The target is a bacterial arsenate reductase.

Target sequence: MDYIYHLANASLTLRIVEHLLRASSLPLAWMTVIHQIGGWVVKVRMNSTIEESAAEDLRAYLTELGIPHEPNIRLRMALWGLETGQSPVDVMRRYQVAVVSHGRPDRKEIEAFRSQFVMGLGYCPETLA

Starting minibinder sequence: HLTDKELIEILEKKLTPYFQGWVKGITVRVEVASEKELEVILLYDGNPIASVIIPKEEARKLQ

Modelled complex:
């Protein structure tokens, strides 16, 4: 089971990532965090099918914070590359996407990505807030 | 006062070192997005991978 959502900024992305990492009742396999010009994309993979009531609750939670995302072909290939074991660096080069984290995302990875922009610019763009 | 071209060149040189810590091989290209905005583009091995939009007014403060 895959859930792919667009998030407007880094704060919403962190909220989702940390919530799902703490949700011990969900059979979470991994998460992928991608940055794009219009915001963030998070893909959540479950190891197994979850109960329909739990799936409805998860979709309601994700929809409170973001919107379902339909990846274009380039993003789909990038996600498959990561899922089949290609390194984030190789995926970024090959498919031209910014892979911020894949596997078990950490707050520090997302904050480090944001910090590269903010420290260099002296200004925080909206999608990185 | 700086032209857009001069501002872009300064920004590209200033910003690139900040991203070297994230991924070796990242460079920064800056382009005019509109009359008042710039697009800051990350390139990996010459390929664009990410970008953000910033106001030119904010960019001038990096001086």
């Amino acid at each position: 089971m895959d859930y792919i959502y667009h998030l407007a900024n880094a704060s919403l992305t962190l909220r989702i990532v940390e919530h799902l990492l703490r949700a011990s009742s969900l059979p979470l396999a991994w998460m992928t965090v991608i940055h794009q010009i219009g915001g963030w994309v998070v893909k959540v993979r479950m190891n197994s099918t979850i109960e329909e009531s739990a799936a409805e609750d998860l979709r309601a939670y994700l929809t409170e914070l973001g919107i379902p995302h339909e990846p274009n072909i380039r993003l789909r290939m990038a996600l498959w590359g990561l899922e089949t074991g290609q390194s984030p660096v190789d995926v970024m080069r090959r498919y031209q996407v910014a892979v911020v984290s894949h596997g078990r995302p950490d707050r520090k990875e997302i904050e480090a990505f944001r910090s590269q922009f903010v420290m260099g610019l002296g200004y925080c763009p909206e999608t990185l807030a | 006062h700086l032209t857009d071209k001069e501002l872009i060149e300064i920004l590209e040189k200033k910003l690139t070192p900040y991203f070297q810590g994230w991924v070796k091989g990242i460079t920064v290209r800056v382009e005019v997005a509109s009359e008042k905005e710039l697009e800051v583009i990350l390139l990996y091995d010459g390929n664009p991978i990410a970008s953000v939009i910033i106001p030119k007014e904010e960019a001038r403060k990096l001086q």

All structures and binding changes here are computed rather than measured, and reflect how a prediction model rates each variant's interface.

## Trial 1: L42V+V52L

The binder swaps L42V+V52L give a poorer predicted binder, so the starting design remains the incumbent, the best so far. Both original strand residues touch target F117, and V52 also reaches target P125 and L128. The variant cannot be placed on the target with confidence. Shortening one side chain while lengthening the other may spoil their shared fit, but neither can be blamed alone.

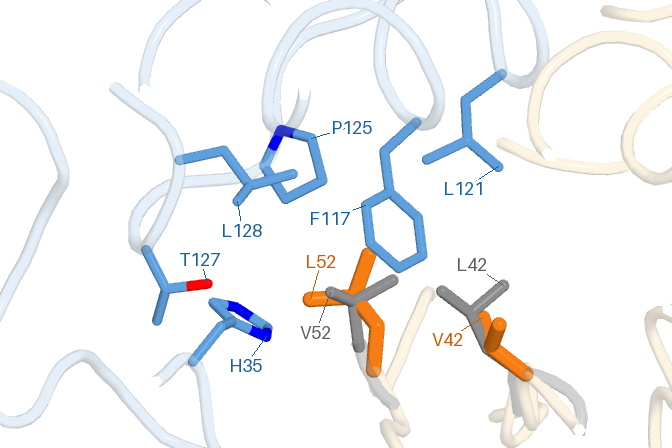
L42V+V52L near target F117, P125 and L128, with old side chains in gray, new ones in orange and target residues in blue. These views use one predicted model apiece and draw its polar contacts as dashes; some don't hold up in repeat predictions, and the text doesn't count them.

## Trial 2: K14R

K14R, in the binder's first helix, brings a predicted gain. Lysine only grazes target G120, whereas arginine donates a hydrogen bond to its backbone, probably helped by the reach of the guanidinium group. Binder Y44 also picks up contact with target M92. The K14R variant becomes the incumbent.

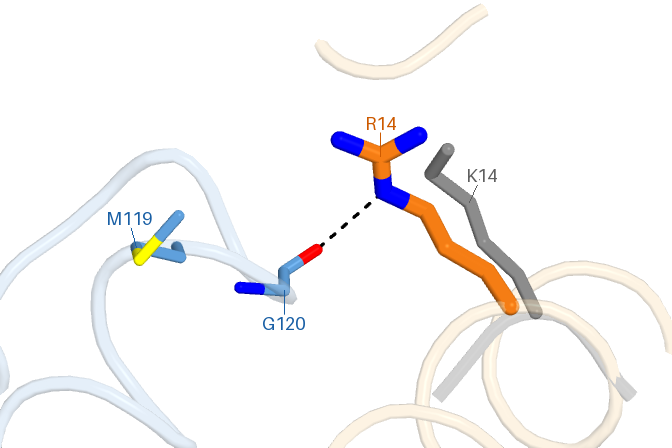
K14R beside target M119 and G120.

## Trial 3: Y44K

Y44K produces a predicted loss and is dropped. From the binder's second strand, tyrosine lies against V89, M92 and R93 of a target helix. Lysine retains only R93, although binder V23 now meets target M92. Reduced nonpolar contact and a positive charge beside an arginine are both plausible costs.

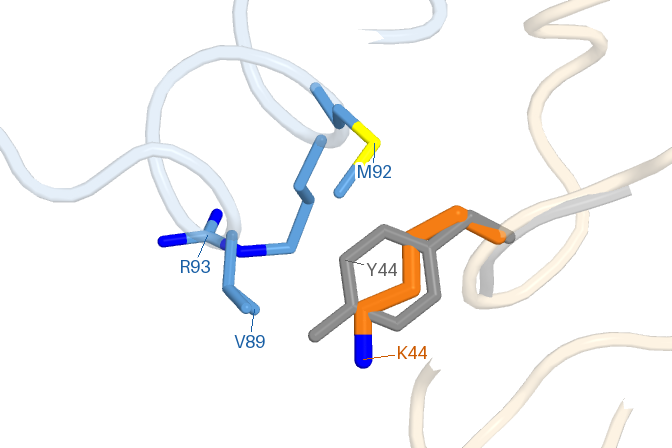
Y44K with target V89, M92 and R93.

## Trial 4: P48Q

P48Q leaves predicted binding essentially unchanged, and the incumbent stands. Proline and glutamine alike merely brush target Q96 from the binder's third strand, which suggests that this side chain contributes little to the interface.

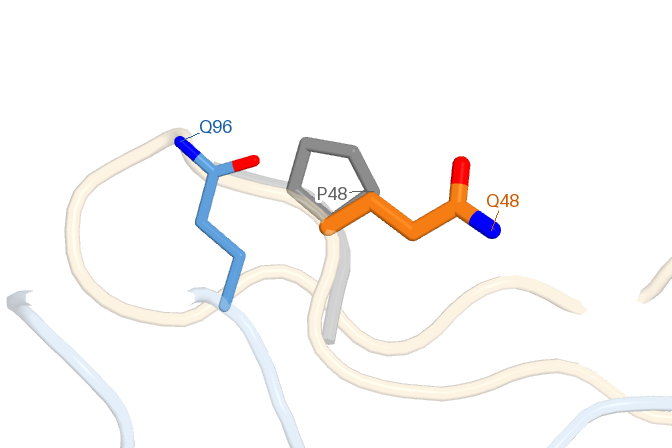
P48Q next to target Q96.

## Trial 5: R14F+F19L

With R14F+F19L, the design is a poorer predicted binder, so neither swap is kept. Phenylalanine at 14 rests against target G120 but cannot supply arginine's hydrogen bond. Leucine at 19 still meets target Q116 and F117, with a smaller, nonaromatic surface. Either change could account for the result.

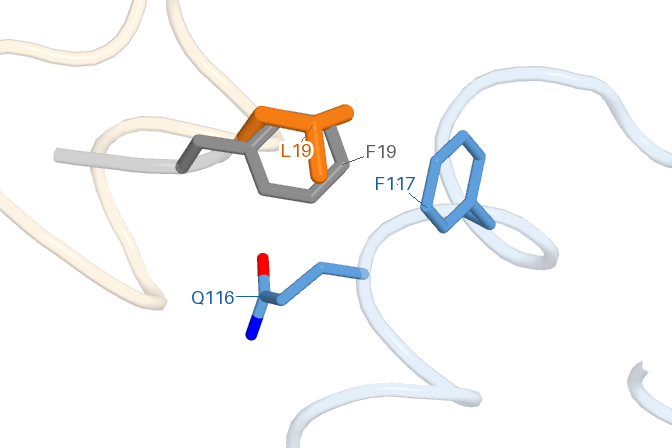
F19L against target Q116 and F117.

## Trial 6: P48E

P48E makes no appreciable difference to predicted binding and is not adopted. Like proline, glutamate has only glancing contact with target Q96. A negative charge seems to be tolerated at this margin of the interface.

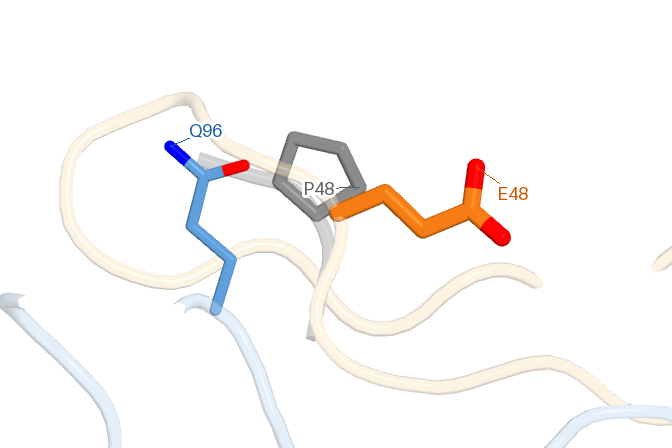
P48E next to target Q96.

## Trial 7: I53K

The I53K variant is about level with the incumbent in predicted binding and does not replace it. This third-strand position gives up its contact with target I37, and the lysine only skims target P125. Either the I37 contact matters little, or a new one between binder V23 and target M92 compensates.

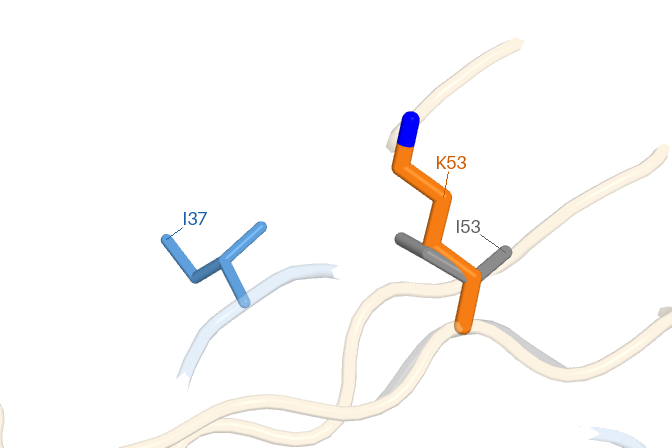
I53K near target I37.

## Trial 8: W22K

W22K causes a large predicted loss and is discarded. Tryptophan extends from the binder's first helix to target M92 and F113, nonpolar partners well suited to its broad ring. With lysine, no reliable binding arrangement emerges. The likely explanation is that a slender, charged side chain cannot replace a hydrophobic anchor.

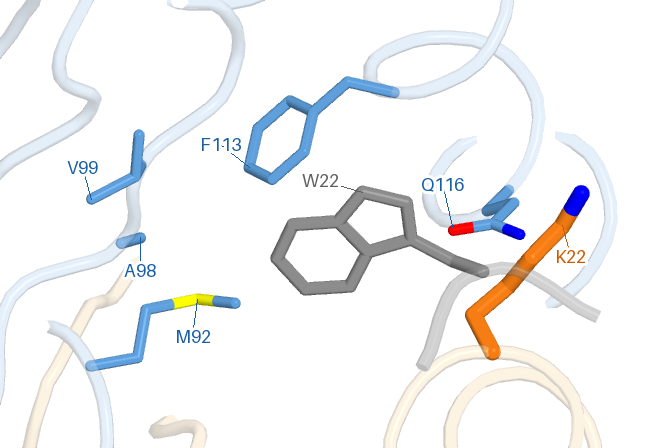
W22K among target M92, A98, V99, F113 and Q116.

## Trial 9: E58L

E58L, in the binder's second helix, yields a poorer predicted binder, and the incumbent holds. Both side chains touch target Y123, while binder L62 moves from target L121 to G122 and Y123. These contacts do not clearly explain the loss.

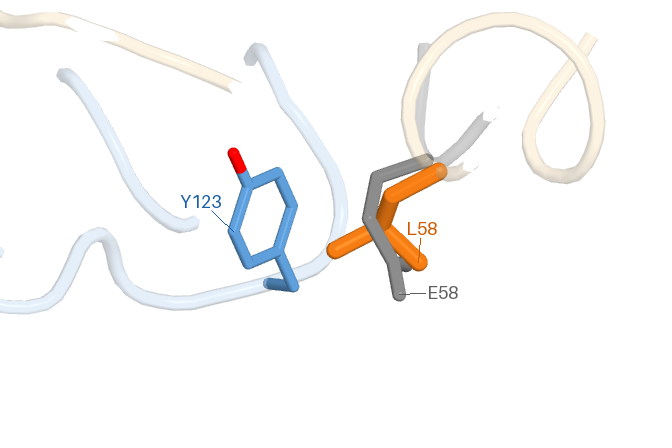
E58L beside target Y123.

## Trial 10: I49L+L62I

Predicted binding holds steady with I49L+L62I, and the pair is not carried forward. Leucine at 49 keeps contact with target M92 and Q96 and adds packing against V97 and A98, but the backbone hydrogen bond to A98 disappears. Isoleucine at 62 still touches target L121. Both swaps conserve size and hydrophobicity, which probably explains the tolerance.

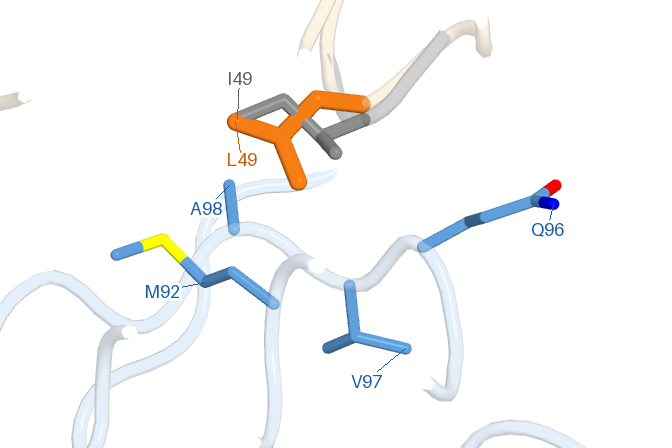
I49L with target M92, Q96, V97 and A98.

## Trial 11: V23M+E58K

A predicted loss follows V23M+E58K, leaving the incumbent in place. Methionine in the binder loop makes fuller contact with target M92 than valine does, and lysine at 58 stays against target Y123. However, binder Y44 loses target M92, and binder P55 loses target Y123. Methionine may crowd out its neighbor, though the charge reversal at 58 could equally be responsible.

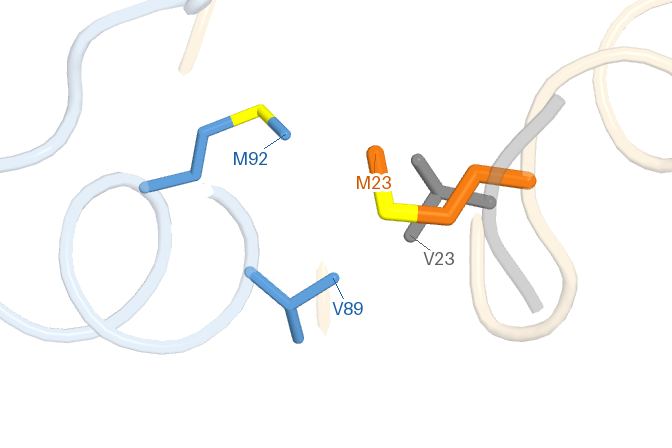
V23M near target V89 and M92.

## Trial 12: V23I+E39S

V23I+E39S is a poorer predicted binder than the incumbent and is set aside. Isoleucine firms up the contact with target M92, but serine in the second strand finds no stable partner, and target I37 loses both binder E39 and I53. That may outweigh the added packing, although the two swaps' effects cannot be separated.

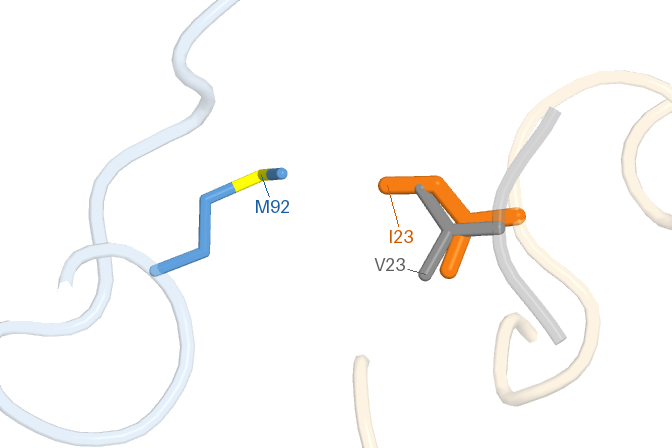
V23I beside target M92.

## Trial 13: A50T

A50T delivers a large predicted gain. Alanine, in the binder's third strand, scarcely reaches target H35 and A98. Threonine fits against A98 and hydrogen bonds to both the backbone and side chain of H35, while binder V23 gains contact with target M92. Threonine appears to suit this partly polar site because it offers a hydroxyl and a methyl group in little space. A50T joins K14R in the incumbent.

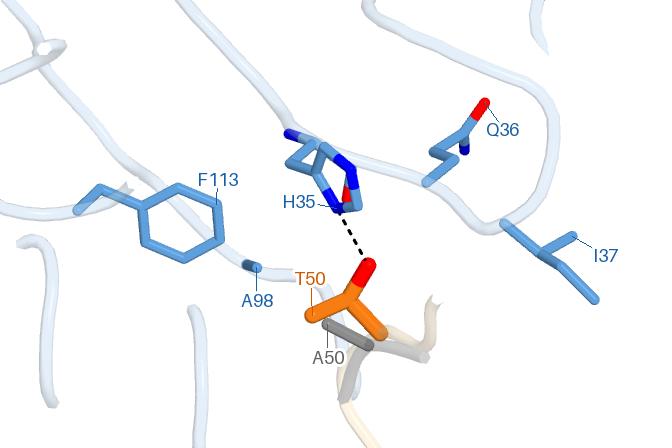
A50T among target H35, Q36, I37, A98 and F113.

## Trial 14: Y44L+L62A

Y44L+L62A makes a better predicted binder, and both swaps enter the incumbent. Leucine at 44 keeps target M92 and R93, giving up tyrosine's contact with V89 and its hydrogen bond to R93. Alanine at 62 sits against target G122 and Y123 instead of L121.

Elsewhere, binder L11, R14 and L15 gain packing with target L121, G120 and F117, respectively, while binder E39, V52 and P55 lose target I37, L128 and Y123. The smaller side chains may let the first helix settle more snugly, but the credit belongs to the pair.

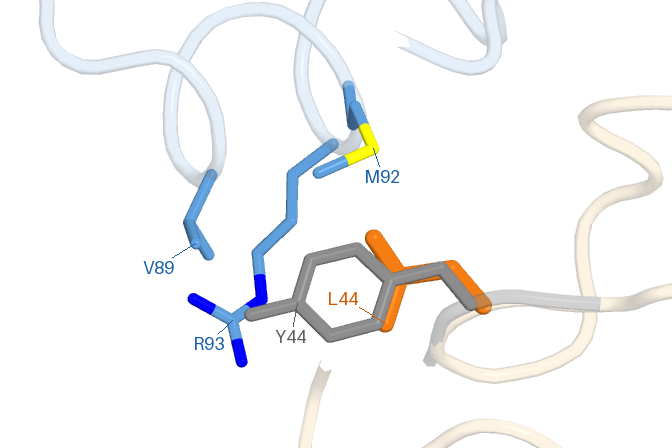
Y44L with target V89, M92 and R93.

## Trial 15: L15R

L15R results in a far poorer predicted binder and is rejected. Leucine in the first helix covers a nonpolar patch formed by target F117, G120 and L121. Arginine makes no lasting contact, and the binder shifts, separating its Y18, V23 and I49 from target Q116, V89 and V97, respectively. The patch probably cannot accommodate a long, charged side chain.

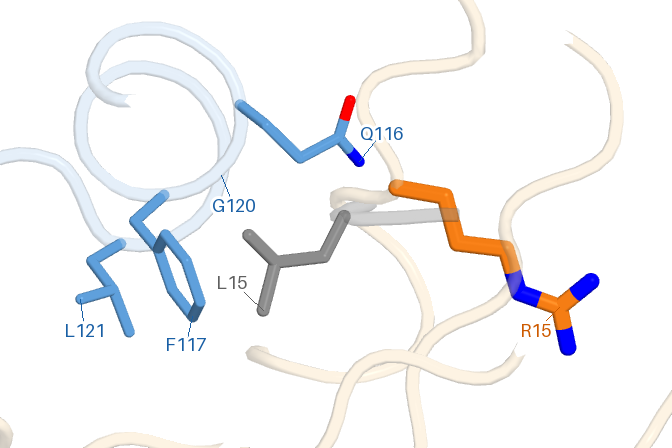
L15R near target Q116, F117, G120 and L121.

## Trial 16: D45E

D45E is neutral for predicted binding, so the incumbent keeps aspartate. Either acid forms a salt bridge from this binder loop to target R93. The longer glutamate also lies against that arginine, apparently adding little to the charge pairing.

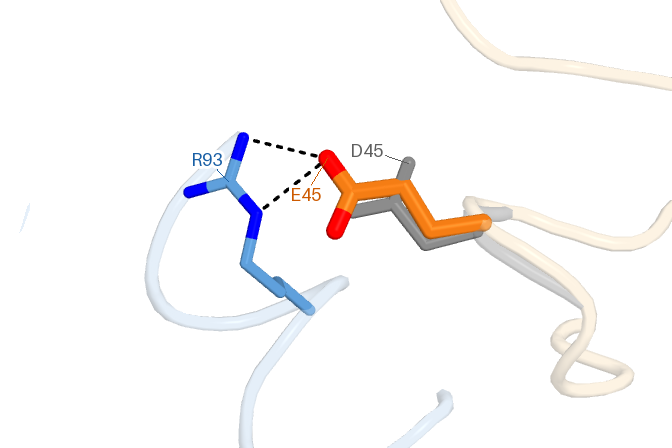
D45E beside target R93.

## Trial 17: I49Y

I49Y leads to a large predicted loss and is not retained. Isoleucine lies along target Q96, V97 and A98, and tyrosine trades V97 for M92. Binder W22 gains target Q116, but the packing that binder L11, R14 and L15 acquired in trial 14 disappears. The bulky ring may alter how the whole binder sits.

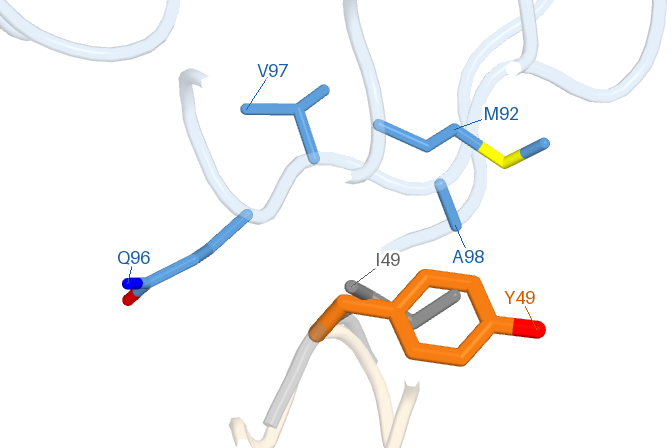
I49Y with target M92, Q96, V97 and A98.

## Trial 18: L42G+I49E

The L42G+I49E variant is a much poorer predicted binder, and the incumbent stays. Glycine loses leucine's contact with target F117. Glutamate touches target M92 and Q96 and hydrogen bonds to the V97 backbone, while binder L11 and Q63 lose target L121 and binder A62 loses target Y123. A cavity, a more flexible strand and a partly buried charge could each contribute.

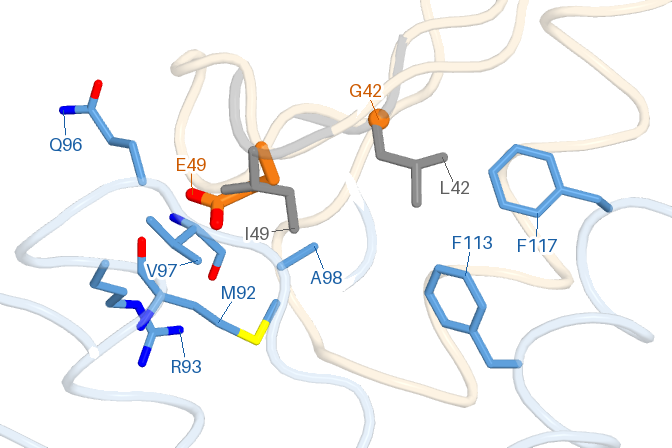
L42G+I49E among target M92, Q96, V97, A98 and F117.

## Trial 19: P48N

P48N has no clear effect on predicted binding and is left out. Asparagine, like proline, hardly reaches target Q96. A new backbone hydrogen bond between binder K24 and target R93 brings no evident benefit.

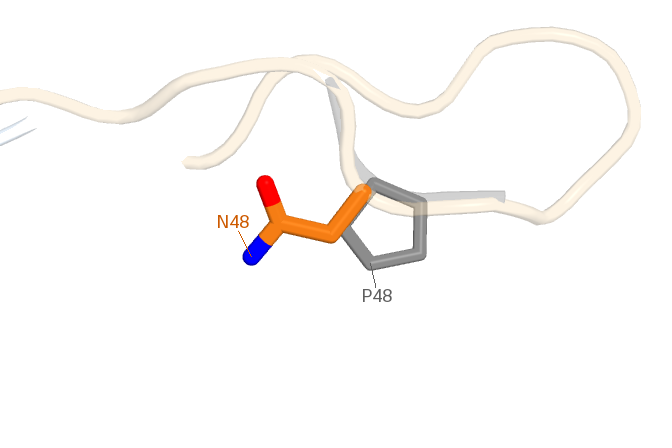
P48N, with no target residue close enough to be drawn.

## The final design

The best design in the series carries K14R+Y44L+A50T+L62A. It is a far better predicted binder than the start, and its interface is modelled with confidence.

Final sequence: HLTDKELIEILEKRLTPYFQGWVKGITVRVEVASEKELEVILLLDGNPITSVIIPKEEARKAQ

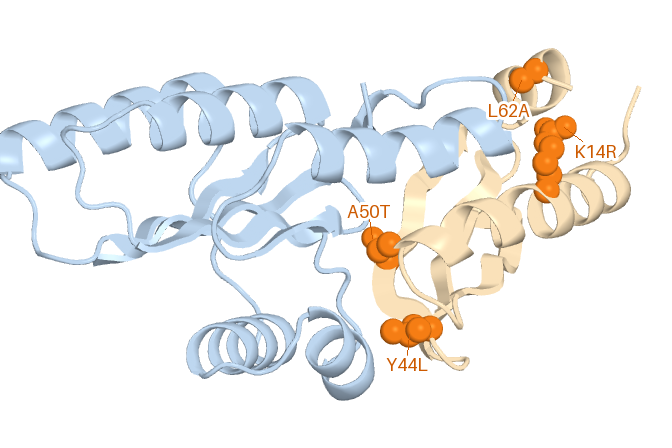
The final complex, with the target in pale blue, the binder in pale orange and side chains that differ from the start as orange spheres.

## What this target wants from a binder

The predictions favor a closely fitted hydrophobic center. Binder L15 covers target F117, G120 and L121, and binder W22 meets target M92 and F113. Binder F19, L42 and V52 also surround target F117, although their individual importance is not isolated. Binder position 49 appears to suit isoleucine or leucine beside target Q96, V97 and A98.

Around this center, the predictions favor polar groups with specific partners: threonine at binder position 50 for target H35, and arginine at 14 for the backbone of target G120. Either acid at 45 pairs with target R93. Leucine at 44 and alanine at 62 are favored together, while 48 accepts several polar residues and 53 tolerates lysine.

The predictions argue most strongly against positive charge at binder positions 15 and 22, tyrosine at 49, and L42G+I49E. They also disfavor lysine at 44 and leucine at 58, and both paired swaps that enlarge V23 give predicted losses. Added contact at one position seems to help only when the rest of the binder remains well seated.